# Reshaping a minibinder against a SocA-like Panacea domain

A phenylalanine near the end of the target chain offered its aromatic ring to both helices of a 63-residue minibinder. That target was an antitoxin SocA-like Panacea domain-containing protein from an unclassified Polynucleobacter, possibly just one domain of it. All structures and binding outcomes here were computed, and none was tested experimentally.

Target sequence: MFNERKVAQMATFFLRKESNARMSHLKLMKLLYLSDREAIKSFGMPISGDLYVSMPHGPVLSKTLNLMDGDIESQDGGWESWISDKENHEVAVRSSVAHRELDELSRAELEVLEIVWGNFGGMDKWTIRDWTHINCPEWHDPNGSSYSLEFDDIVKALEKSKKFDKETAAQIIVSHKSAQDIDNLFASI

Starting binder: SFEDFLKSLKRLFDRLKQQLKKYRKMARRSSDKKEKKRLKEYLRAFITDGMRELPQNFIPRVD

In silico complex, binder last:
Amino acid sequence: MFNERKVAQMATFFLRKESNARMSHLKLMKLLYLSDREAIKSFGMPISGDLYVSMPHGPVLSKTLNLMDGDIESQDGGWESWISDKENHEVAVRSSVAHRELDELSRAELEVLEIVWGNFGGMDKWTIRDWTHINCPEWHDPNGSSYSLEFDDIVKALEKSKKFDKETAAQIIVSHKSAQDIDNLFASI
Amino acid sequence: SFEDFLKSLKRLFDRLKQQLKKYRKMARRSSDKKEKKRLKEYLRAFITDGMRELPQNFIPRVD
Repeated sequence: MFNERKVAQMATFFLRKESNARMSHLKLMKLLYLSDREAIKSFGMPISGDLYVSMPHGPVLSKTLNLMDGDIESQDGGWESWISDKENHEVAVRSSVAHRELDELSRAELEVLEIVWGNFGGMDKWTIRDWTHINCPEWHDPNGSSYSLEFDDIVKALEKSKKFDKETAAQIIVSHKSAQDIDNLFASI
Repeated sequence: SFEDFLKSLKRLFDRLKQQLKKYRKMARRSSDKKEKKRLKEYLRAFITDGMRELPQNFIPRVD
């Protein structure tokens, strides 16, 4: 289930790594996607709970992109409470939350974000984009449109890269389906 | 281990599904808004307690 408060704080984590707490929206989106990808590798679950889409400039978090673009309304304490409107292709941490604790993120989740920053934070937006084109086989060039990118495709890509054996990959996929079923059942009550 | 975590997670999710199906039937039979709210609060507590039984080094968030 999509957790807007978590993804706002994931974004804030990365933005705070920059001296002006500001970053290209393209770079930030790649860091967020790679964070969910690393979380699946590390503990078999994503952090954001977002949907994924293959876009021309690489994989994205679908609802997060819409929040970043102002196309959907932000919830209380969510995206717009933490992240500025997009200006000149950049976003920033709002001054009102400049020092606020990231209390929606666990220690395990923060460790994943540190790994992702260590691997990718020094890259510019085009270098990260190209890295996802080459190293994320779950992404497919949509030829000017967009395609749904499934959670299972990420797990299979990680299996092919020998991050999981076949049995572990299957268990992760079953667990994710069970989590979706639980969310649907809870919503129907 | 990671494999043990995934097995524990599967067992938790199987238990949660069974409880949610049971409480969904109870909620659909009731027109009482207070009873529905109480059932949902019970299920949230059940989920939270179940997550605490998992190996701590793999839990994304613990309340």

The binder's first helix ran along the target helix bearing that ring, Phe186. Its second helix and tail reached the target's Phe43 and the loop around Ser106. Each trial mutated the best design so far and was compared with it.

## Trial 1: Arg44→Met

Arg44→Met was predicted to be severely damaging. In the binder's second helix, arginine had rested against the target's Phe186, whereas the mutant could not be placed reliably. Methionine usually suits an aromatic neighbor, so the contacts did not explain the result. The starting design stayed.

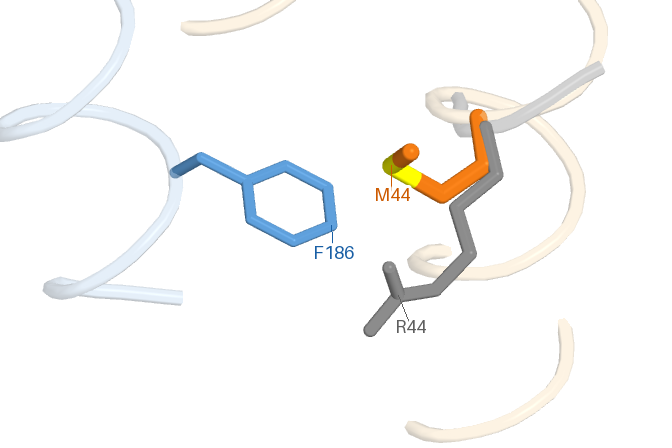
Arg44→Met, overlaid on the earlier pose beside target Phe186, with the old side chain gray, the new one orange and target residues blue. Each close-up shows one of several predicted models, with close polar atoms joined by dashes; only those that persist from model to model count as bonds in the text.

## Trial 2: Pro55→Ile

The prediction for Pro55→Ile was advantageous, and the mutation was carried forward. Proline, in the second helix, had made no lasting target contact, but isoleucine lay against the target's Met45. The binder's Met51 joined it there, while its Leu20 reached target Ile189 and its Arg24 hydrogen-bonded to target Ser188. Added nonpolar contact and a more regular helix may both have helped.

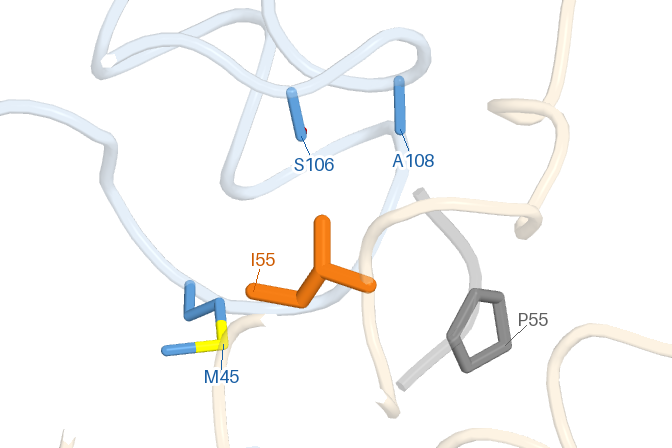
Pro55→Ile near target Met45, Ser106 and Ala108, with the old binder overlaid on the new pose.

## Trial 3: Leu20→Val

Shortening a first-helix side chain with Leu20→Val was predicted to be highly damaging and was not kept. Leucine had nestled among the target's Ile182, Leu185, Phe186 and Ile189. Valine touched only Leu185, and the binder's Lys17 lost its hold on target Ser178 and Leu185. This hydrophobic patch apparently needed leucine's reach.

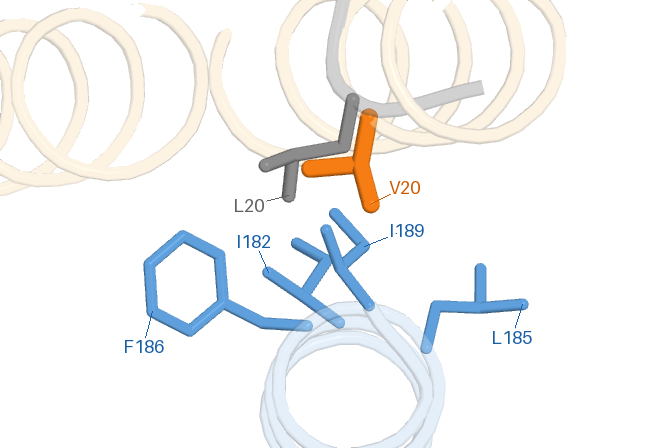
Leu20→Val with target Ile182, Leu185, Phe186 and Ile189.

## Trial 4: Leu20→Ile + Arg24→Lys + Leu43→Tyr

Together, Leu20→Ile + Arg24→Lys + Leu43→Tyr were predicted to be severely damaging and were dropped. The binder's Leu20 and Leu43 had both met target Phe186, while its Arg24 had engaged target Ser188 and Ile189. No dependable complex emerged. Altered branching, a shorter basic side chain or a bulkier ring could each have disturbed this cluster.

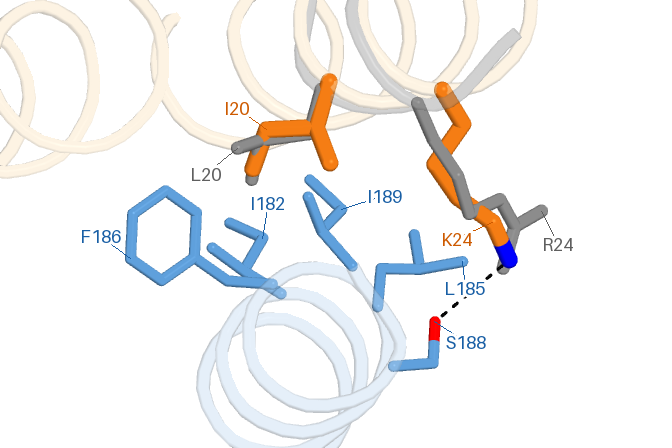
Leu20→Ile and Arg24→Lys with target Ile182, Leu185, Phe186, Ser188 and Ile189.

## Trial 5: Arg28→Tyr + Arg52→Leu + Ile55→Arg

Arg28→Tyr + Arg52→Leu + Ile55→Arg was set aside with a strongly damaging prediction, and its binding position was uncertain. The binder's Arg28 had lacked a steady partner, but Arg52 had formed a salt bridge with target Glu104, and Ile55 had covered target Met45. Removing a charge pair and putting charge on a nonpolar contact were plausible costs that could not be separated.

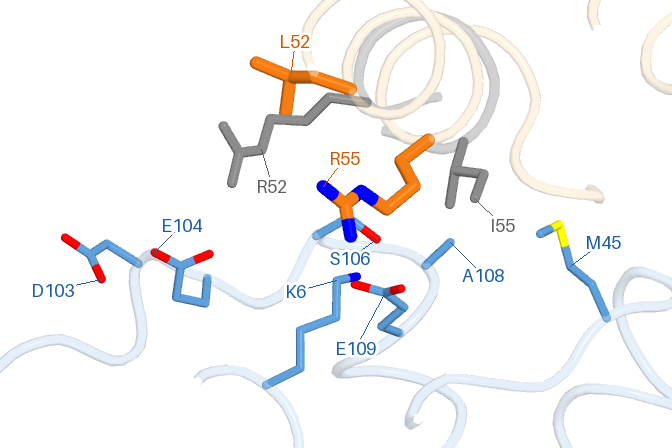
Ile55→Arg and Arg52→Leu, overlaid on the earlier pose near target Met45, Glu104 and Ser106.

## Trial 6: Glu3→Leu

At the start of the first helix, Glu3→Leu was predicted to be damaging and was discarded. Glutamate had had no consistent partner, whereas leucine touched the target's Glu167 and Gln171. The binder's Lys10 also reached target Val174, but its Lys17 left target Ser178 and its Pro60 left target Ala108. Setting leucine against polar residues probably offered too little to offset those losses.

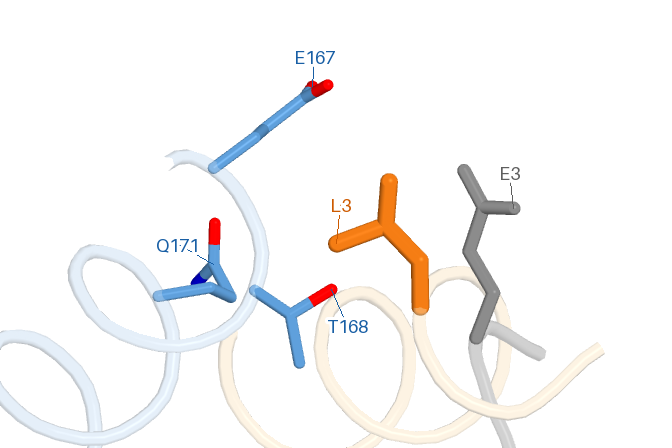
Glu3→Leu beside target Glu167, Thr168 and Gln171.

## Trial 7: Pro60→Lys

Pro60→Lys was predicted to be very damaging, so proline remained. It had sat in the binder's tail against the target's Ala108 and Glu111. Although lysine might have paired with that glutamate, the mutant found no convincing placement. Proline's rigidity may have helped to organize the tail.

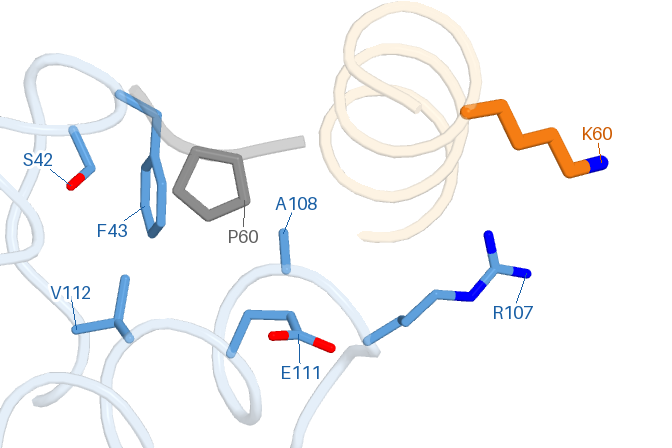
Pro60→Lys, overlaid on the earlier pose near target Phe43, Arg107, Ala108 and Glu111.

## Trial 8: Phe5→His + Lys10→Gln + Arg44→Met

Phe5→His + Lys10→Gln + Arg44→Met was predicted to be advantageous and became the best design so far. In the first helix, histidine kept phenylalanine's contact with target Phe43 and added a hydrogen bond to its backbone. Lys10 had had no stable partner, but glutamine, which both donates and accepts hydrogen bonds, linked to target Gln171, Ser175 and Ser178. The binder's Met44 retained target Phe186 and touched target Met1, and its Ile55 gained target Phe43.

The new polar bonds offered a plausible explanation, though no single mutation could be credited. Arg44→Met had fared badly alone in the starting design, so its effect seemed to depend on context.

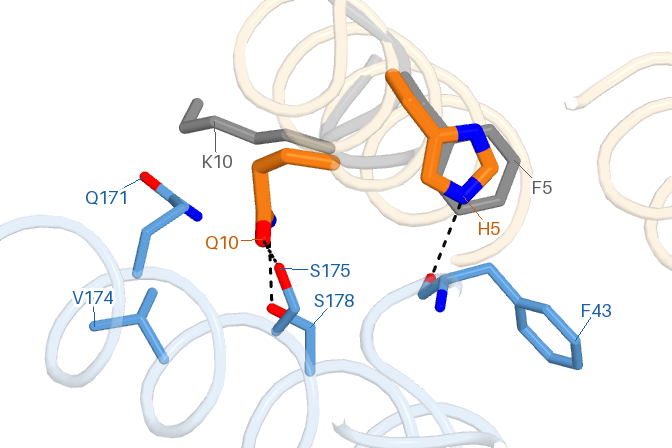
Lys10→Gln and Phe5→His with target Phe43, Gln171, Ser175 and Ser178.

## Trial 9: Phe2→Trp + Ile47→Pro + Gln56→Met

A severely damaging prediction ruled out Phe2→Trp + Ile47→Pro + Gln56→Met, which yielded no trustworthy complex. The binder's Phe2 had fitted among target Phe43, Gly44, Phe164 and Thr168, while Ile47 and Gln56 had only grazed target Ile182 and Ser106, respectively. Tryptophan may have crowded its site, or proline may have kinked the second helix; the cause was not isolated.

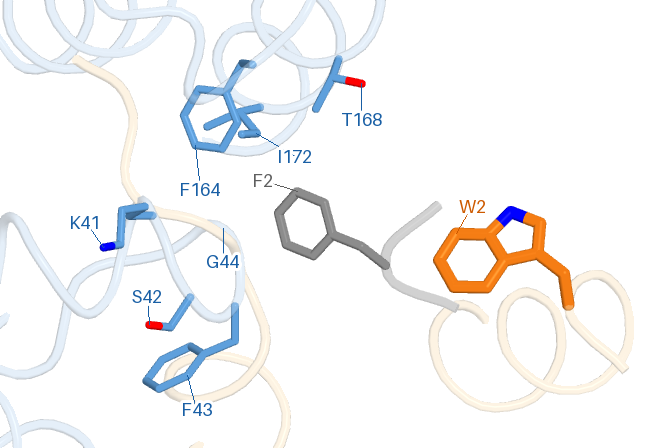
Phe2→Trp, overlaid on the earlier pose among target Phe43, Gly44, Phe164 and Thr168.

## Trial 10: Leu6→Phe

Enlarging a first-helix residue with Leu6→Phe was predicted to be highly damaging, and leucine stayed. It had lain against the target's Gln171 and Ile172, whereas the mutant had no well-defined binding position. Hydrophobicity alone seemed insufficient, perhaps because a rigid ring could not fit leucine's space.

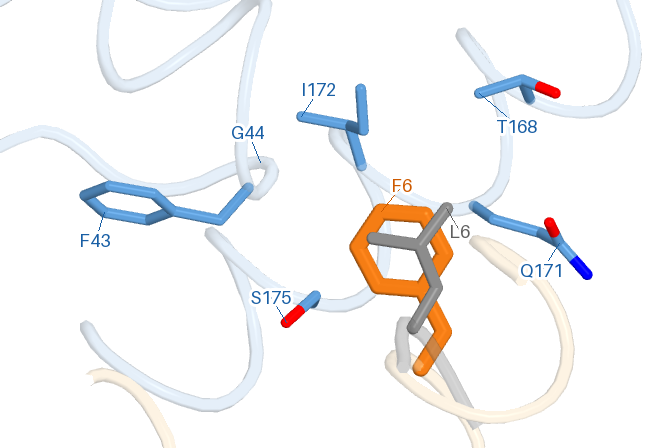
Leu6→Phe near target Phe43, Gln171 and Ile172.

## Trial 11: Lys40→Ile

Lys40→Ile was predicted to be strongly damaging and was not adopted. Lysine had extended from the second helix to the target's Phe186, but the mutant could not be positioned with confidence. A long, flexible side chain can lay its carbons on a ring while keeping its charge in water, which branched isoleucine probably could not imitate.

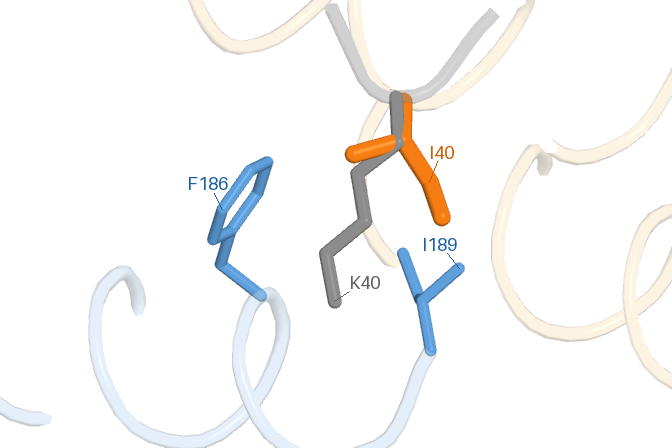
Lys40→Ile, overlaid on the earlier pose beside target Phe186 and Ile189.

## Trial 12: Leu20→Lys

For Leu20→Lys, the prediction was severely damaging, and leucine was retained. Its contacts with target Ile182, Leu185 and Phe186 gave way to an uncertain complex. Burying a charge there was probably costly. Taken with the valine result, this suggested a need for both length and nonpolar character.

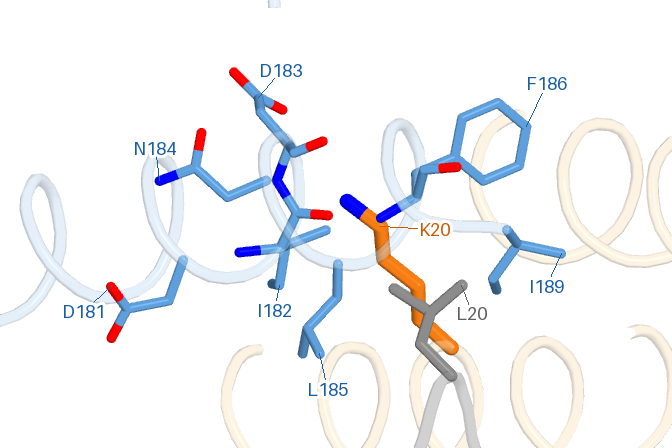
Leu20→Lys, overlaid on the earlier pose near target Ile182, Leu185, Phe186 and Ile189.

## Trial 13: Leu6→Asp

Leu6→Asp was predicted to be very damaging and went no further. Leucine had covered the target's Gln171 and Ile172, and no reliable arrangement emerged with a short, charged side chain in its place. Since phenylalanine had also fared poorly, this position seemed to favor a medium-sized aliphatic residue.

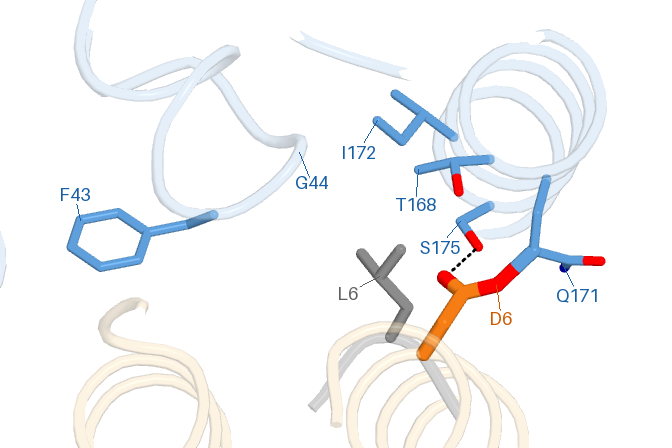
Leu6→Asp near target Phe43, Gln171 and Ile172.

## Trial 14: Gln56→Asp

Late in the second helix, Gln56→Asp was predicted to be advantageous and was kept. Glutamine had only brushed the target's Ser106. Aspartate hydrogen-bonded to that serine and to the backbone of target Arg107 and Ala108, while its own backbone also bonded to Arg107. A compact carboxylate suits backbone amides where a loop enters a helix, which may explain the gain.

Nearby, the binder's Ile59 gained a backbone bond to target Arg107. Its Ile55 shifted from target Met45 to Ala108, and its Arg52 exchanged the salt bridge with target Glu104 for contact with Ser106. Binder Met44 also left target Met1.

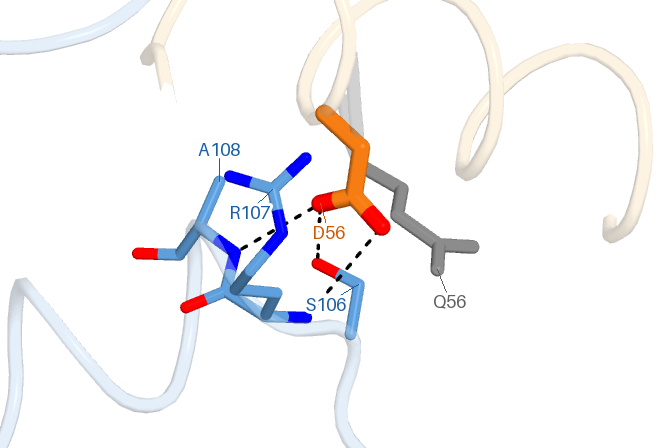
Gln56→Asp with target Ser106, Arg107 and Ala108.

## Trial 15: Phe13→Leu

Phe13→Leu was predicted to be tolerated, making little difference, so phenylalanine stayed. Both side chains reached from the first helix to target Ser175, Ser178, Ala179 and Ile182, suggesting that aromaticity was unnecessary here. The binder's Leu9 gained target Ser175, while its Lys17 lost the hydrogen bond to target Ser178.

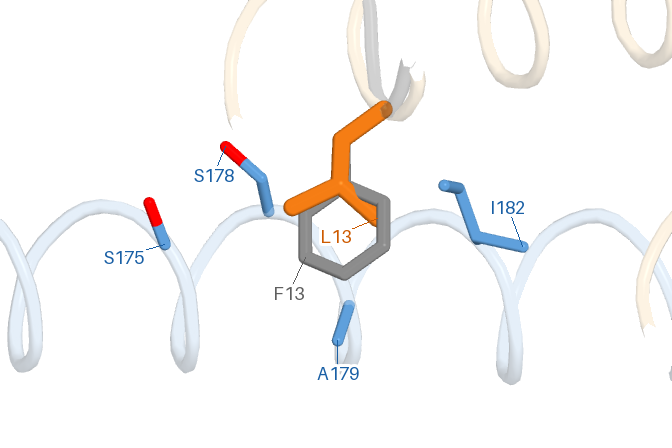
Phe13→Leu against target Ser175, Ser178, Ala179 and Ile182.

## What the predictions favored

The overall best design came from trial 14 and carried Phe5→His + Lys10→Gln + Arg44→Met + Pro55→Ile + Gln56→Asp. It was predicted to be far better than the start, with a confidently modelled interface.

Final binder: SFEDHLKSLQRLFDRLKQQLKKYRKMARRSSDKKEKKRLKEYLMAFITDGMRELIDNFIPRVD

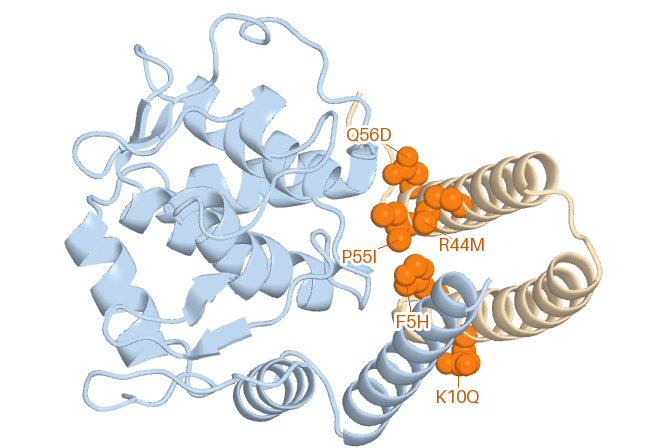
The final complex, with the target pale blue, the binder pale orange and side chains that differ from the start shown as orange spheres.

The predictions favored a well-fitted nonpolar core. The target's Ile182, Leu185, Phe186 and Ile189 were best served by binder Leu20, flanked by Leu43 and the long side chains of Arg24, Lys40 and Met44. Farther along that target helix, binder position 13 accepted phenylalanine or leucine, while position 6 preferred leucine. Binder Phe2, Ile55 and Phe58 gathered around target Phe43.

Polar groups were favored where they found specific partners. Binder Asp56 engaged the target's Ser106–Ala108 segment, and binder Lys17 paired with target Asp181. Binder His5 and Gln10, favored only as part of a combination, bonded to the target's Phe43 backbone and its Gln171, Ser175 and Ser178, respectively.

The predictions argued against shortening or charging binder Leu20, placing a ring or an acid at position 6, and introducing leucine at 3, isoleucine at 40 or lysine at 60.